The starting design is an antibody Fv that sits against a mostly helical face of its target, an Rrf2 family protein from Burkholderiales.

Target sequence: MRLTDFTDYAFRVILYLSVHDDGLSTIQQISDAYQVSKNHLMKIVQLLGERGWVDTVRGRNGGLRLAPHARTLTVGTDCARH

Starting design: VH: QVQLVQSGAEVKKPGSSVKVSCKASGGSKNVPAISWVRQAPGQGLEWMGGIIFRAGFANYAQKFQGRVTITADESTSTAYMELSSLRSEDTAVYYCAREEYFKSKSANRYLFVMTIWGQGTTVTVSS VL: QSALTQPASVSASPGQSITISCTGTSSDVSKDSDFSWYQQHPGKAPKLLIFDNSQRPSGVSHRFSGSKSGNTASLTISGLQAEDEADYYCSSEFPSGLYVFGTGTKVTVL

Modelled complex:
């Protein structure tokens, strides 16, 4: 995955989660919302989780949400994490 | 109705920085994302980047990467755009715009569209 | 630097119809792109006219219509009126989140 692709899709994932914050969102929902493959989104979500932007909940009723501390991360750049 | 009110005009010297504010007021305070767009005199619209308020996550056009910083304060519903190392070609009107989220009829996907715009902030860079 | 090309100007008399083209110059803005159109009067902020290629937001006159064929979007203004004299910009939003504006078209009402 190219760095520019990560930044572009990461913005879309986080925006989706920000708008749909009344529960967990699934990879399939985000895949449908932006017409991006589930495999590609899994890679993006993994990186976002490693960088502290999203929480992943596994299981039948699992999904994604913004991490509780995402709102306190440094805005405008993720350079310290790359 | 939601309104975006921007800070006033600025005159700057080359090499300095400018920070423009954009406050969402009226109507709903739930602002998911704000984009920044500039327009040099006699020129077209140029997207600079945007920020997701709730996450504080920003994205930038490649041209501005490294010179622009976009931030947000969710408690005041205010976004900021700071442009550094100013040059004469940075003279422009700078707009903020609220992105609205909706489902596309044509593509079975969701889109974000700049529906509400601030009044613009004129930044003049001159020696 | 724009990947979206528009004619520089278009003019017509009141009551006539005009069509403004917006053509992508790369594969990034072709078959998978969704186009929007903005109207801008002198000294004013842009106003959204069309999104998702052909949809009108609430409050926008039915005289404005949009369409797309391949990598070309079109805005048609029917029943041209004096207040339609303005600059018009197309834009495209990619799934990756990048925005690109067209080169802009000045519409003159004769």
């Amino acid at each position: 995955m190219r760095l520019t692709d990560f930044t572009d899709y990461a913005f879309r994932v986080i925006l989706y989660l920000s708008v749909h914050d009344d529960g967990l969102s699934t990879i399939q929902q985000i895949s449908d919302a932006y017409q991006v493959s589930k495999n590609h989104l899994m890679k993006i979500v993994q990186l976002l989780g490693e960088r502290g932007w999203v929480d992943t909940v596994r299981g039948r009723n699992g999904g994604l949400r913004l991490a509780p501390h995402a709102r306190t991360l440094t805005v405008g750049t993720d350079c310290a994490r790359h | 109705q939601v309104q975006l009110v921007q800070s006033g005009a600025e005159v700057k010297k080359p090499g300095s920085s400018v920070k423009v504010s954009c406050k969402a007021s009226g109507g709903s305070k739930n602002v998911p994302a704000i984009s920044w767009v500039r327009q040099a005199p006699g020129q077209g619209l140029e997207w600079m980047g945007g920020i997701i308020f709730r996450a504080g996550f920003a994205n930038y056009a490649q041209k501005f990467q490294g010179r622009v910083t976009i931030t947000a304060d969710e408690s005041t519903s205010t976004a900021y755009m700071e442009l550094s190392s100013l040059r004469s070609e940075d003279t422009a009107v700078y707009y903020c715009a609220r992105e609205e989220y909706f489902k596309s009829k044509s593509a079975n996907r969701y889109l974000f569209v700049m529906t509400i715009w601030g009044q613009g902030t004129t930044v003049t860079v001159s020696s | 630097q724009s990947a979206l090309t528009q004619p520089a100007s278009v003019s017509a008399s009141p009551g006539q119809s005009i069509t403004i083209s917006c053509t992508g110059t790369s594969s990034d803005v072709s078959k998978d792109s969704d186009f929007s159109w903005y109207q801008q009067h002198p000294g004013k902020a842009p106003k959204l006219l069309i999104f998702d290629n052909s949809q009108r937001p609430s409050g926008v006159s039915h005289r404005f219509s949009g369409s797309k064929s391949g990598n070309t979007a079109s805005l048609t203004i029917s029943g041209l009126q004096a207040e339609d004299e303005a600059d018009y910009y197309c834009s495209s939003e990619f799934p990756s989140g990048l925005y690109v504006f067209g080169t802009g078209t000045k519409v003159t009402v004769l």

The structures and binding changes described here are computed predictions, not experimental observations. Residues are numbered sequentially along each chain, not by an antibody scheme.

In CDR-H2, heavy Ile52, Phe57 and Asn59 cover a hydrophobic patch made of target Ala10, Phe11, Ile14, Leu15 and Trp53, while heavy Arg54 forms a salt bridge with target Asp21. CDR-H3 reaches from target Leu15, Val19 and His20 across to Ala33, Tyr34 and Gln35. CDR-L3 meets target Asp8 and Arg12. Each step mutates the parent, meaning the best design so far.

Step 1. What is the expected affinity change for heavy Ile52Asp + Ala58Tyr + Asn59Ala?

Result: A large decrease. In the parent, all three positions lie against target Phe11, heavy Ala58 only lightly, and heavy Ile52 also contacts target Ile14 and Leu15. The variant has no reliable pose. Burying a carboxylate in this greasy patch is probably costly, but its effect cannot be separated from the other mutations.

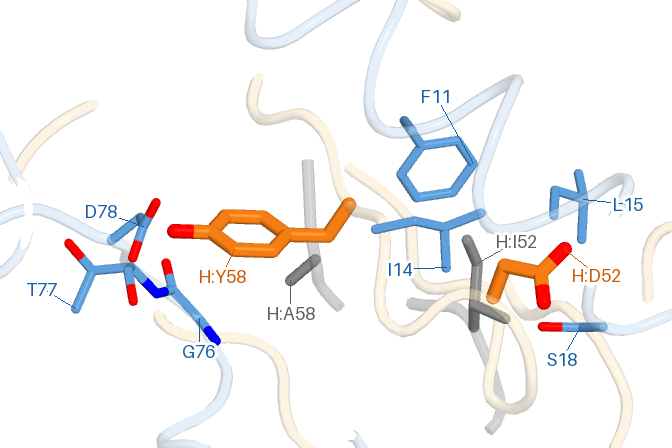
Heavy Ile52Asp + Ala58Tyr overlaid on the parent's pose near target Phe11, Ile14 and Leu15, with old side chains gray, new ones orange and target residues blue. These views use one predicted model apiece and draw its polar contacts as dashes; the text goes by what most predictions agree on, which may be fewer bonds.

Step 2. Is heavy Ile51Phe + Phe57Met neutral as far as binding goes?

Result: No, it is predicted to be very detrimental. Heavy Phe57 rests among target Ala10, Phe11, Ile14 and Trp53, whereas heavy Ile51 just grazes target Phe11. Flexible methionine may be a poor substitute for a flat ring, or the larger residue at heavy 51 may distort the loop. The variant cannot be placed confidently, so both remain possible.

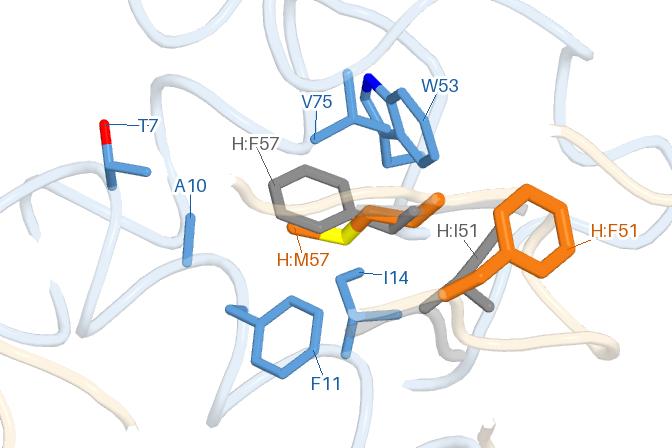
Heavy Ile51Phe + Phe57Met with target Ala10, Phe11, Ile14 and Trp53.

Step 3. Is heavy Asn59Ser + Arg109Ser something I'd regret ordering, binding-wise?

Result: Probably; predicted binding gets worse. Heavy Asn59 contacts target Phe11, and heavy Arg109 in CDR-H3 lies along target Tyr34 and Gln35. Serine may be too short to replace either, though the variant's own contacts are uncertain.

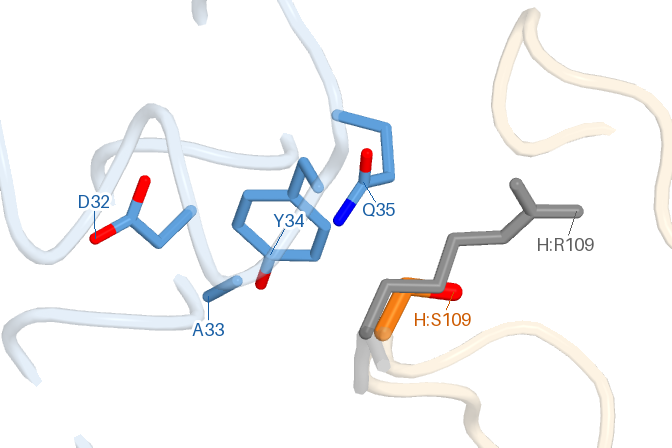
Heavy Arg109Ser beside target Asp32, Ala33, Tyr34 and Gln35.

Step 4. Does heavy Ile52Tyr + Asn108His make this Fv a weaker binder?

Result: Yes, much weaker in the prediction, with no dependable pose. Heavy Asn108 only brushes target Asp32 and Gln35, so suspicion falls more on heavy 52. There, tyrosine may be too bulky for the space against target Phe11, Ile14 and Leu15.

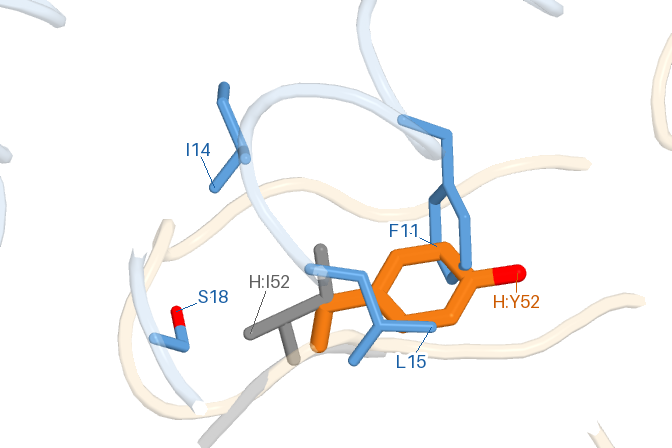
Heavy Ile52Tyr overlaid on the parent's pose, with target Phe11, Ile14, Leu15 and Ser18.

Step 5. How is affinity expected to change with heavy Arg109Leu?

Result: It falls sharply. Arginine's packing against target Tyr34 and Gln35 gives way to an uncertain binding mode, and this time one mutation is responsible. Hydrophobicity alone seems insufficient here. Arginine's reach, or its flat, polar guanidinium group, may better suit an aromatic and an amide neighbour.

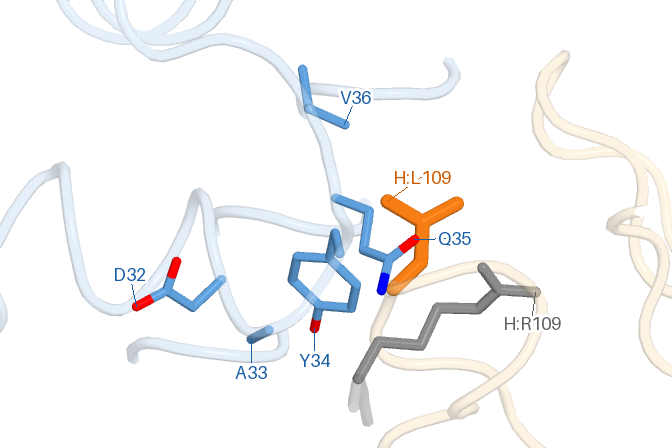
Heavy Arg109Leu overlaid on the parent's pose near target Ala33, Tyr34 and Gln35.

Step 6. Is heavy Ala55Phe a neutral change for binding?

Result: No, modelled binding suffers badly. This CDR-H2 alanine is ringed by target Ile14, Ser18, Trp53, Leu66, Ala70 and Arg71, touching each lightly. That can look like a cavity waiting to be filled, but phenylalanine yields no convincing complex, which suggests there is little spare room.

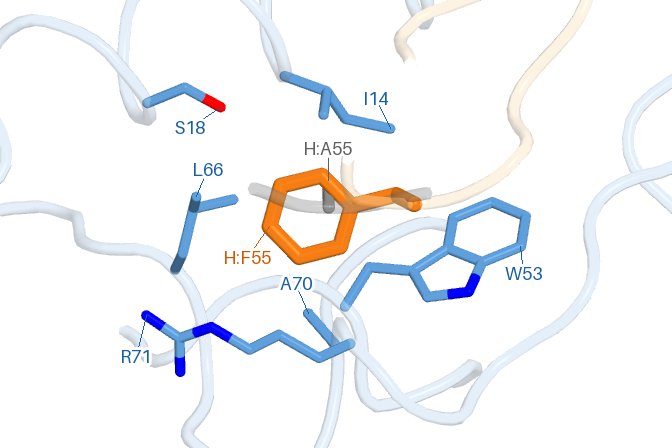
Heavy Ala55Phe among target Ile14, Ser18, Trp53, Leu66, Ala70 and Arg71.

Step 7. Would I regret ordering heavy Arg54Thr + Asn108Phe + Arg109Ser?

Result: Probably; computed binding gets far worse, and the pose is unresolved. Threonine cannot keep heavy Arg54's salt bridge to target Asp21. Heavy 109 again loses the long side chain that lies on target Tyr34 and Gln35, and heavy 108 acquires a nonpolar ring near polar target Asp32 and Gln35. Any of these could contribute.

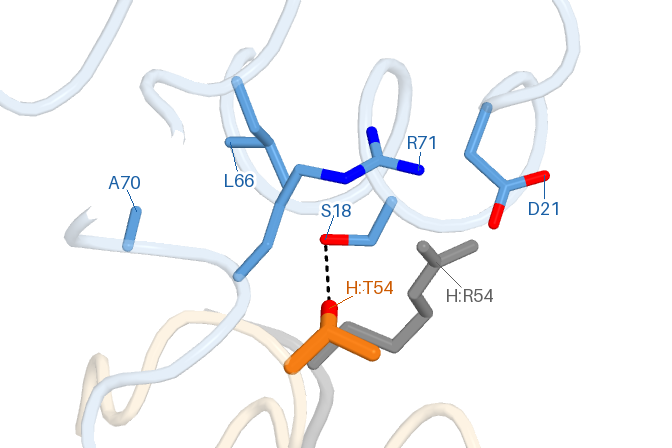
Heavy Arg54Thr with target Ser18, Asp21, Leu66 and Arg71.

Step 8. Does heavy Pro32His + heavy Tyr110Leu + light Ser30Arg weaken binding?

Result: No, it is predicted to strengthen it, and this variant becomes the parent. Heavy Leu110 keeps tyrosine's packing and backbone hydrogen bond with target Ala33, and adds contacts with target Tyr16 and Tyr34. In CDR-H1, heavy His32 settles against target Val19, which proline only skims. Light Arg30 in CDR-L1 just reaches target Gln35, whereas serine has no lasting contact. Closer packing by the heavy chain is a plausible explanation, although no mutation is tested alone.

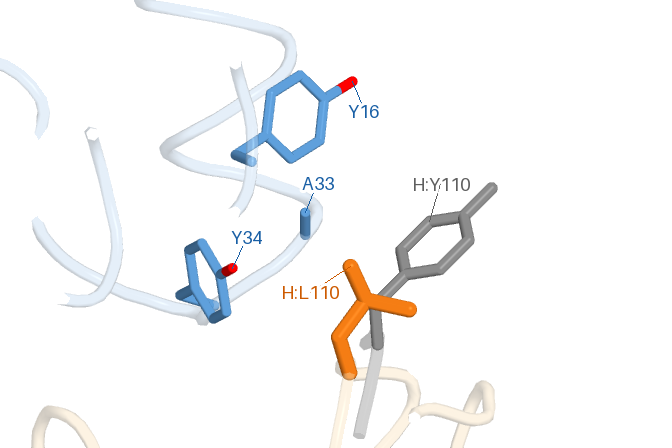
Heavy Tyr110Leu with target Tyr16, Ala33 and Tyr34.

Step 9. What is the expected affinity change for heavy Arg109Ile?

Result: A large decrease. The parent's heavy Arg109 sits close to target Arg12, so removing its charge might seem helpful. However, it also still lies on target Tyr34 and Gln35, and isoleucine, like leucine, leaves no trustworthy pose. What arginine supplies apparently outweighs any repulsion.

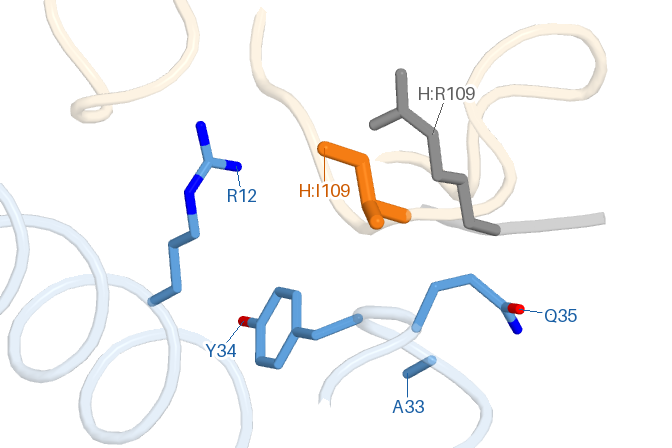
Heavy Arg109Ile with target Arg12, Ala33, Tyr34 and Gln35.

Step 10. Is heavy Ile52Phe neutral as far as binding goes?

Result: No, it is strongly detrimental in the model. Isoleucine fits against target Phe11, Ile14 and Leu15, while the variant finds no well-defined position. Since phenylalanine is also hydrophobic, size or shape is the likely problem, in keeping with the tyrosine in step 4.

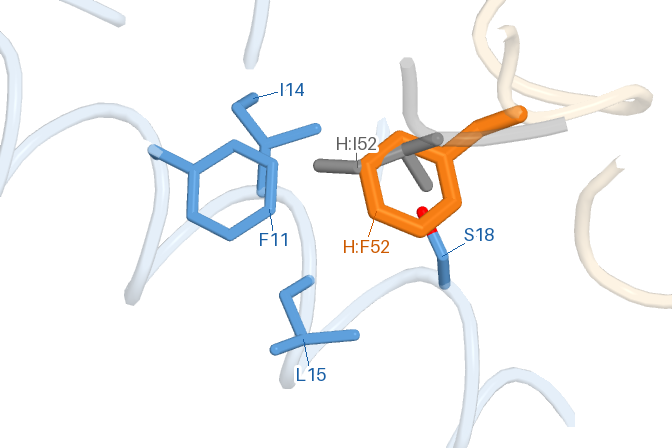
Heavy Ile52Phe with target Phe11, Ile14, Leu15 and Ser18.

Step 11. Is heavy Ala55Leu + heavy Asn59Tyr + light Glu93Tyr an order I'd regret?

Result: Probably; predicted binding is far worse. Leucine enlarges heavy 55 in its apparently confined site by target Ile14 and Leu66. Heavy 59 grows beside target Phe11, and light 93 loses a negative charge near target Arg12, which it touches only lightly in this parent. Without a credible pose, the contacts cannot apportion blame.

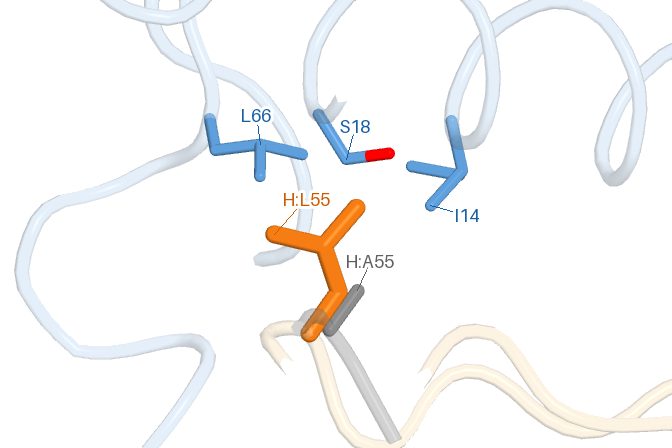
Heavy Ala55Leu overlaid on the parent's pose near target Ile14, Ser18 and Leu66.

Step 12. Does heavy Ile52Val make this a weaker binder of the target?

Result: No, a stronger one by prediction, and the mutation is carried forward. Valine is one carbon smaller but still contacts target Phe11, Ile14 and Leu15. Elsewhere, a hydrogen bond involving backbone appears between heavy Arg54 and target Arg71, while one between heavy Asn108 and target Gln35 disappears. The smaller side chain may let CDR-H2 seat more comfortably, though the contacts alone do not establish this.

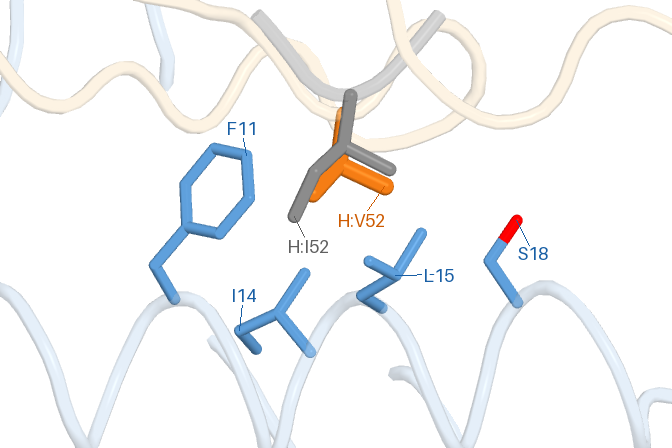
Heavy Ile52Val with target Phe11, Ile14, Leu15 and Ser18.

Step 13. What affinity change is expected for heavy Val52Phe + heavy Arg54Ser + light Phe94Gln?

Result: A steep decrease, with no reliable placement. Phenylalanine at heavy 52, facing target Phe11, Ile14 and Leu15, is already unfavorable alone in step 10. Serine also removes heavy Arg54's salt bridge to target Asp21. Light Phe94 makes only glancing contact with target Arg12, so its share is unclear.

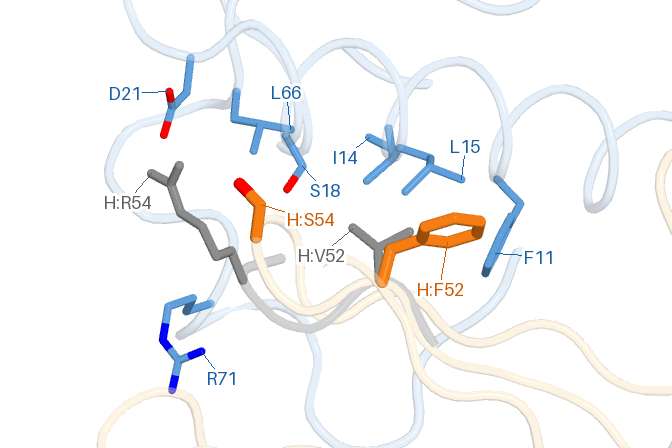
Heavy Val52Phe + Arg54Ser overlaid on the parent's pose, with target Phe11, Ile14, Leu15, Asp21 and Arg71.

Step 14. Is heavy His32Phe + Arg54Glu a neutral change?

Result: No, it harms predicted binding, and the Fv shifts on the target. Heavy 32 leaves target Val19 for Lys43, Gln46 and Leu47. Heavy 54 trades its links to target Asp21 and Arg71 for backbone-mediated hydrogen bonds with target Gln46 and Arg58, and heavy Ala55 comes off target Leu66. Repulsion between the new glutamate and target Asp21 could help drive the move.

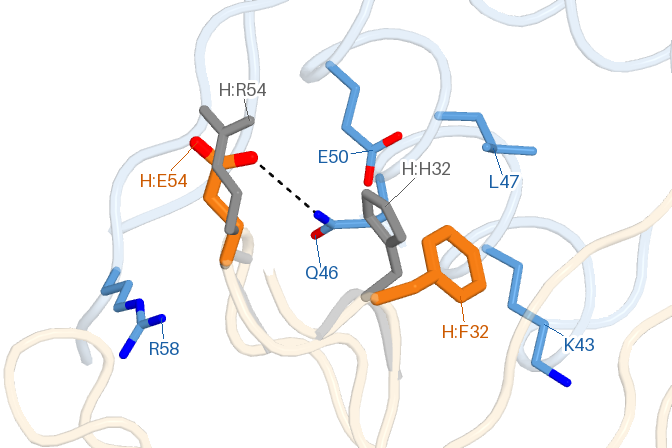
Heavy His32Phe + Arg54Glu, with the parent overlaid on the variant's pose, near target Lys43, Gln46, Leu47 and Arg58.

Step 15. Binding-wise, would I regret ordering heavy Gly50Glu + light Phe94Trp + light Pro95Glu?

Result: Probably; modelled binding declines. Heavy Glu50 touches target Phe11 more fully than glycine does, but brings a negative charge close to target Asp8. Light 94 and 95 both lose touch with target Arg12, including the hydrogen bond from the proline's backbone. Heavy Arg54's hydrogen bond with target Arg71 and heavy Ala55's contact with target Leu66 also go. These costs seem to exceed the added packing.

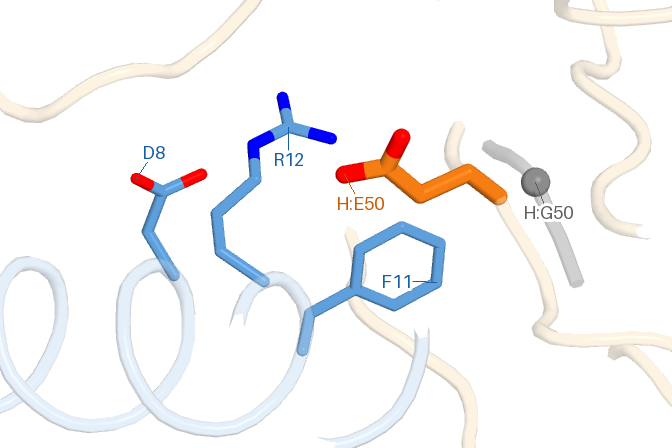
Heavy Gly50Glu with target Asp8, Phe11 and Arg12.

Step 16. Does heavy Tyr101Leu + Phe112Met weaken the Fv's hold on the target?

Result: No, computed binding is stronger, and this becomes the parent. Heavy Leu101 keeps tyrosine's contact with target Val19 and adds target Leu15. Heavy Met112 stays on target Leu15 while exchanging target Val19 and Tyr34 for Phe11 and Arg12. The gain comes despite losing heavy Arg54's hydrogen bond with target Arg71. Together, these aliphatic CDR-H3 side chains may follow the helix surface better than two rigid rings.

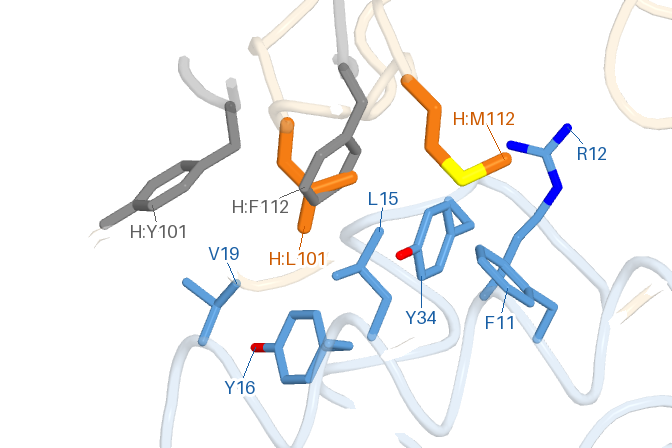
Heavy Tyr101Leu + Phe112Met with target Phe11, Arg12, Leu15, Val19 and Tyr34.

Step 17. What is the expected affinity change for heavy Gly56Phe + heavy Asn59Tyr + light Glu93Gln?

Result: A large decrease. Heavy Phe56 lies on target Arg71 and Thr74, where glycine only skirts target Trp53 and Arg71, and heavy Tyr59 keeps asparagine's partners, target Thr7 and Phe11. However, light 93's salt bridge with target Arg12 is reduced to a hydrogen bond, and heavy Arg54 now approaches the like charge of target Arg71. Poorer electrostatics or loop strain from replacing glycine may be responsible.

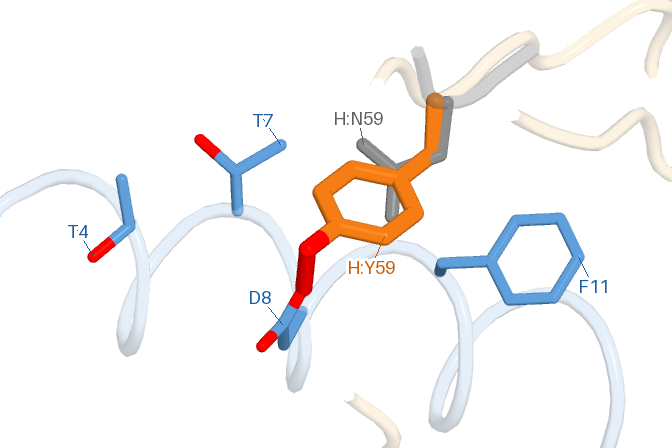
Heavy Asn59Tyr with target Thr4, Thr7, Asp8 and Phe11.

The best design overall comes from step 16. It carries heavy Pro32His + Ile52Val + Tyr101Leu + Tyr110Leu + Phe112Met and light Ser30Arg. Its interface is confidently modelled, and it is predicted to bind far better than the start.

Final design: VH: QVQLVQSGAEVKKPGSSVKVSCKASGGSKNVHAISWVRQAPGQGLEWMGGIVFRAGFANYAQKFQGRVTITADESTSTAYMELSSLRSEDTAVYYCAREELFKSKSANRLLMVMTIWGQGTTVTVSS VL: QSALTQPASVSASPGQSITISCTGTSSDVRKDSDFSWYQQHPGKAPKLLIFDNSQRPSGVSHRFSGSKSGNTASLTISGLQAEDEADYYCSSEFPSGLYVFGTGTKVTVL

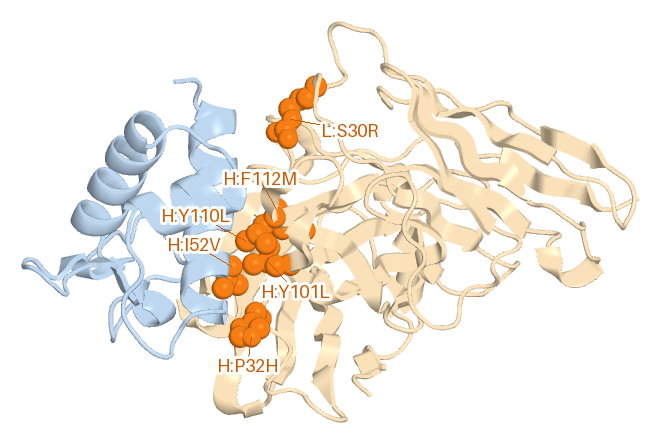
The whole final complex, with the target pale blue, the binder pale orange and side chains that differ from the start as orange spheres.

Against this target, the predictions favor close, uncrowded packing on the helix bearing target Phe11, Ile14, Leu15 and Val19. That means a small branched hydrophobic residue at heavy 52, with valine ahead of isoleucine, flanked by the retained heavy Ala55, Phe57 and Asn59. In CDR-H3 they favor leucine at heavy 101 and methionine at heavy 112 on the same helix, and leucine at heavy 110 against target Tyr16, Ala33 and Tyr34. These three, like heavy His32 by target Ser18 and Val19, are supported only in combinations.

Around that core, the favored designs keep heavy Arg54 paired with target Asp21, light Glu93 paired with target Arg12, and heavy Arg109 along target Tyr34 and Gln35, though only the last is tested alone. The predictions argue against aromatic or acidic residues at heavy 52, bulk at heavy 55, branched hydrophobic residues at heavy 109 and, more tentatively, new negative charges beside target Asp8 or Asp21.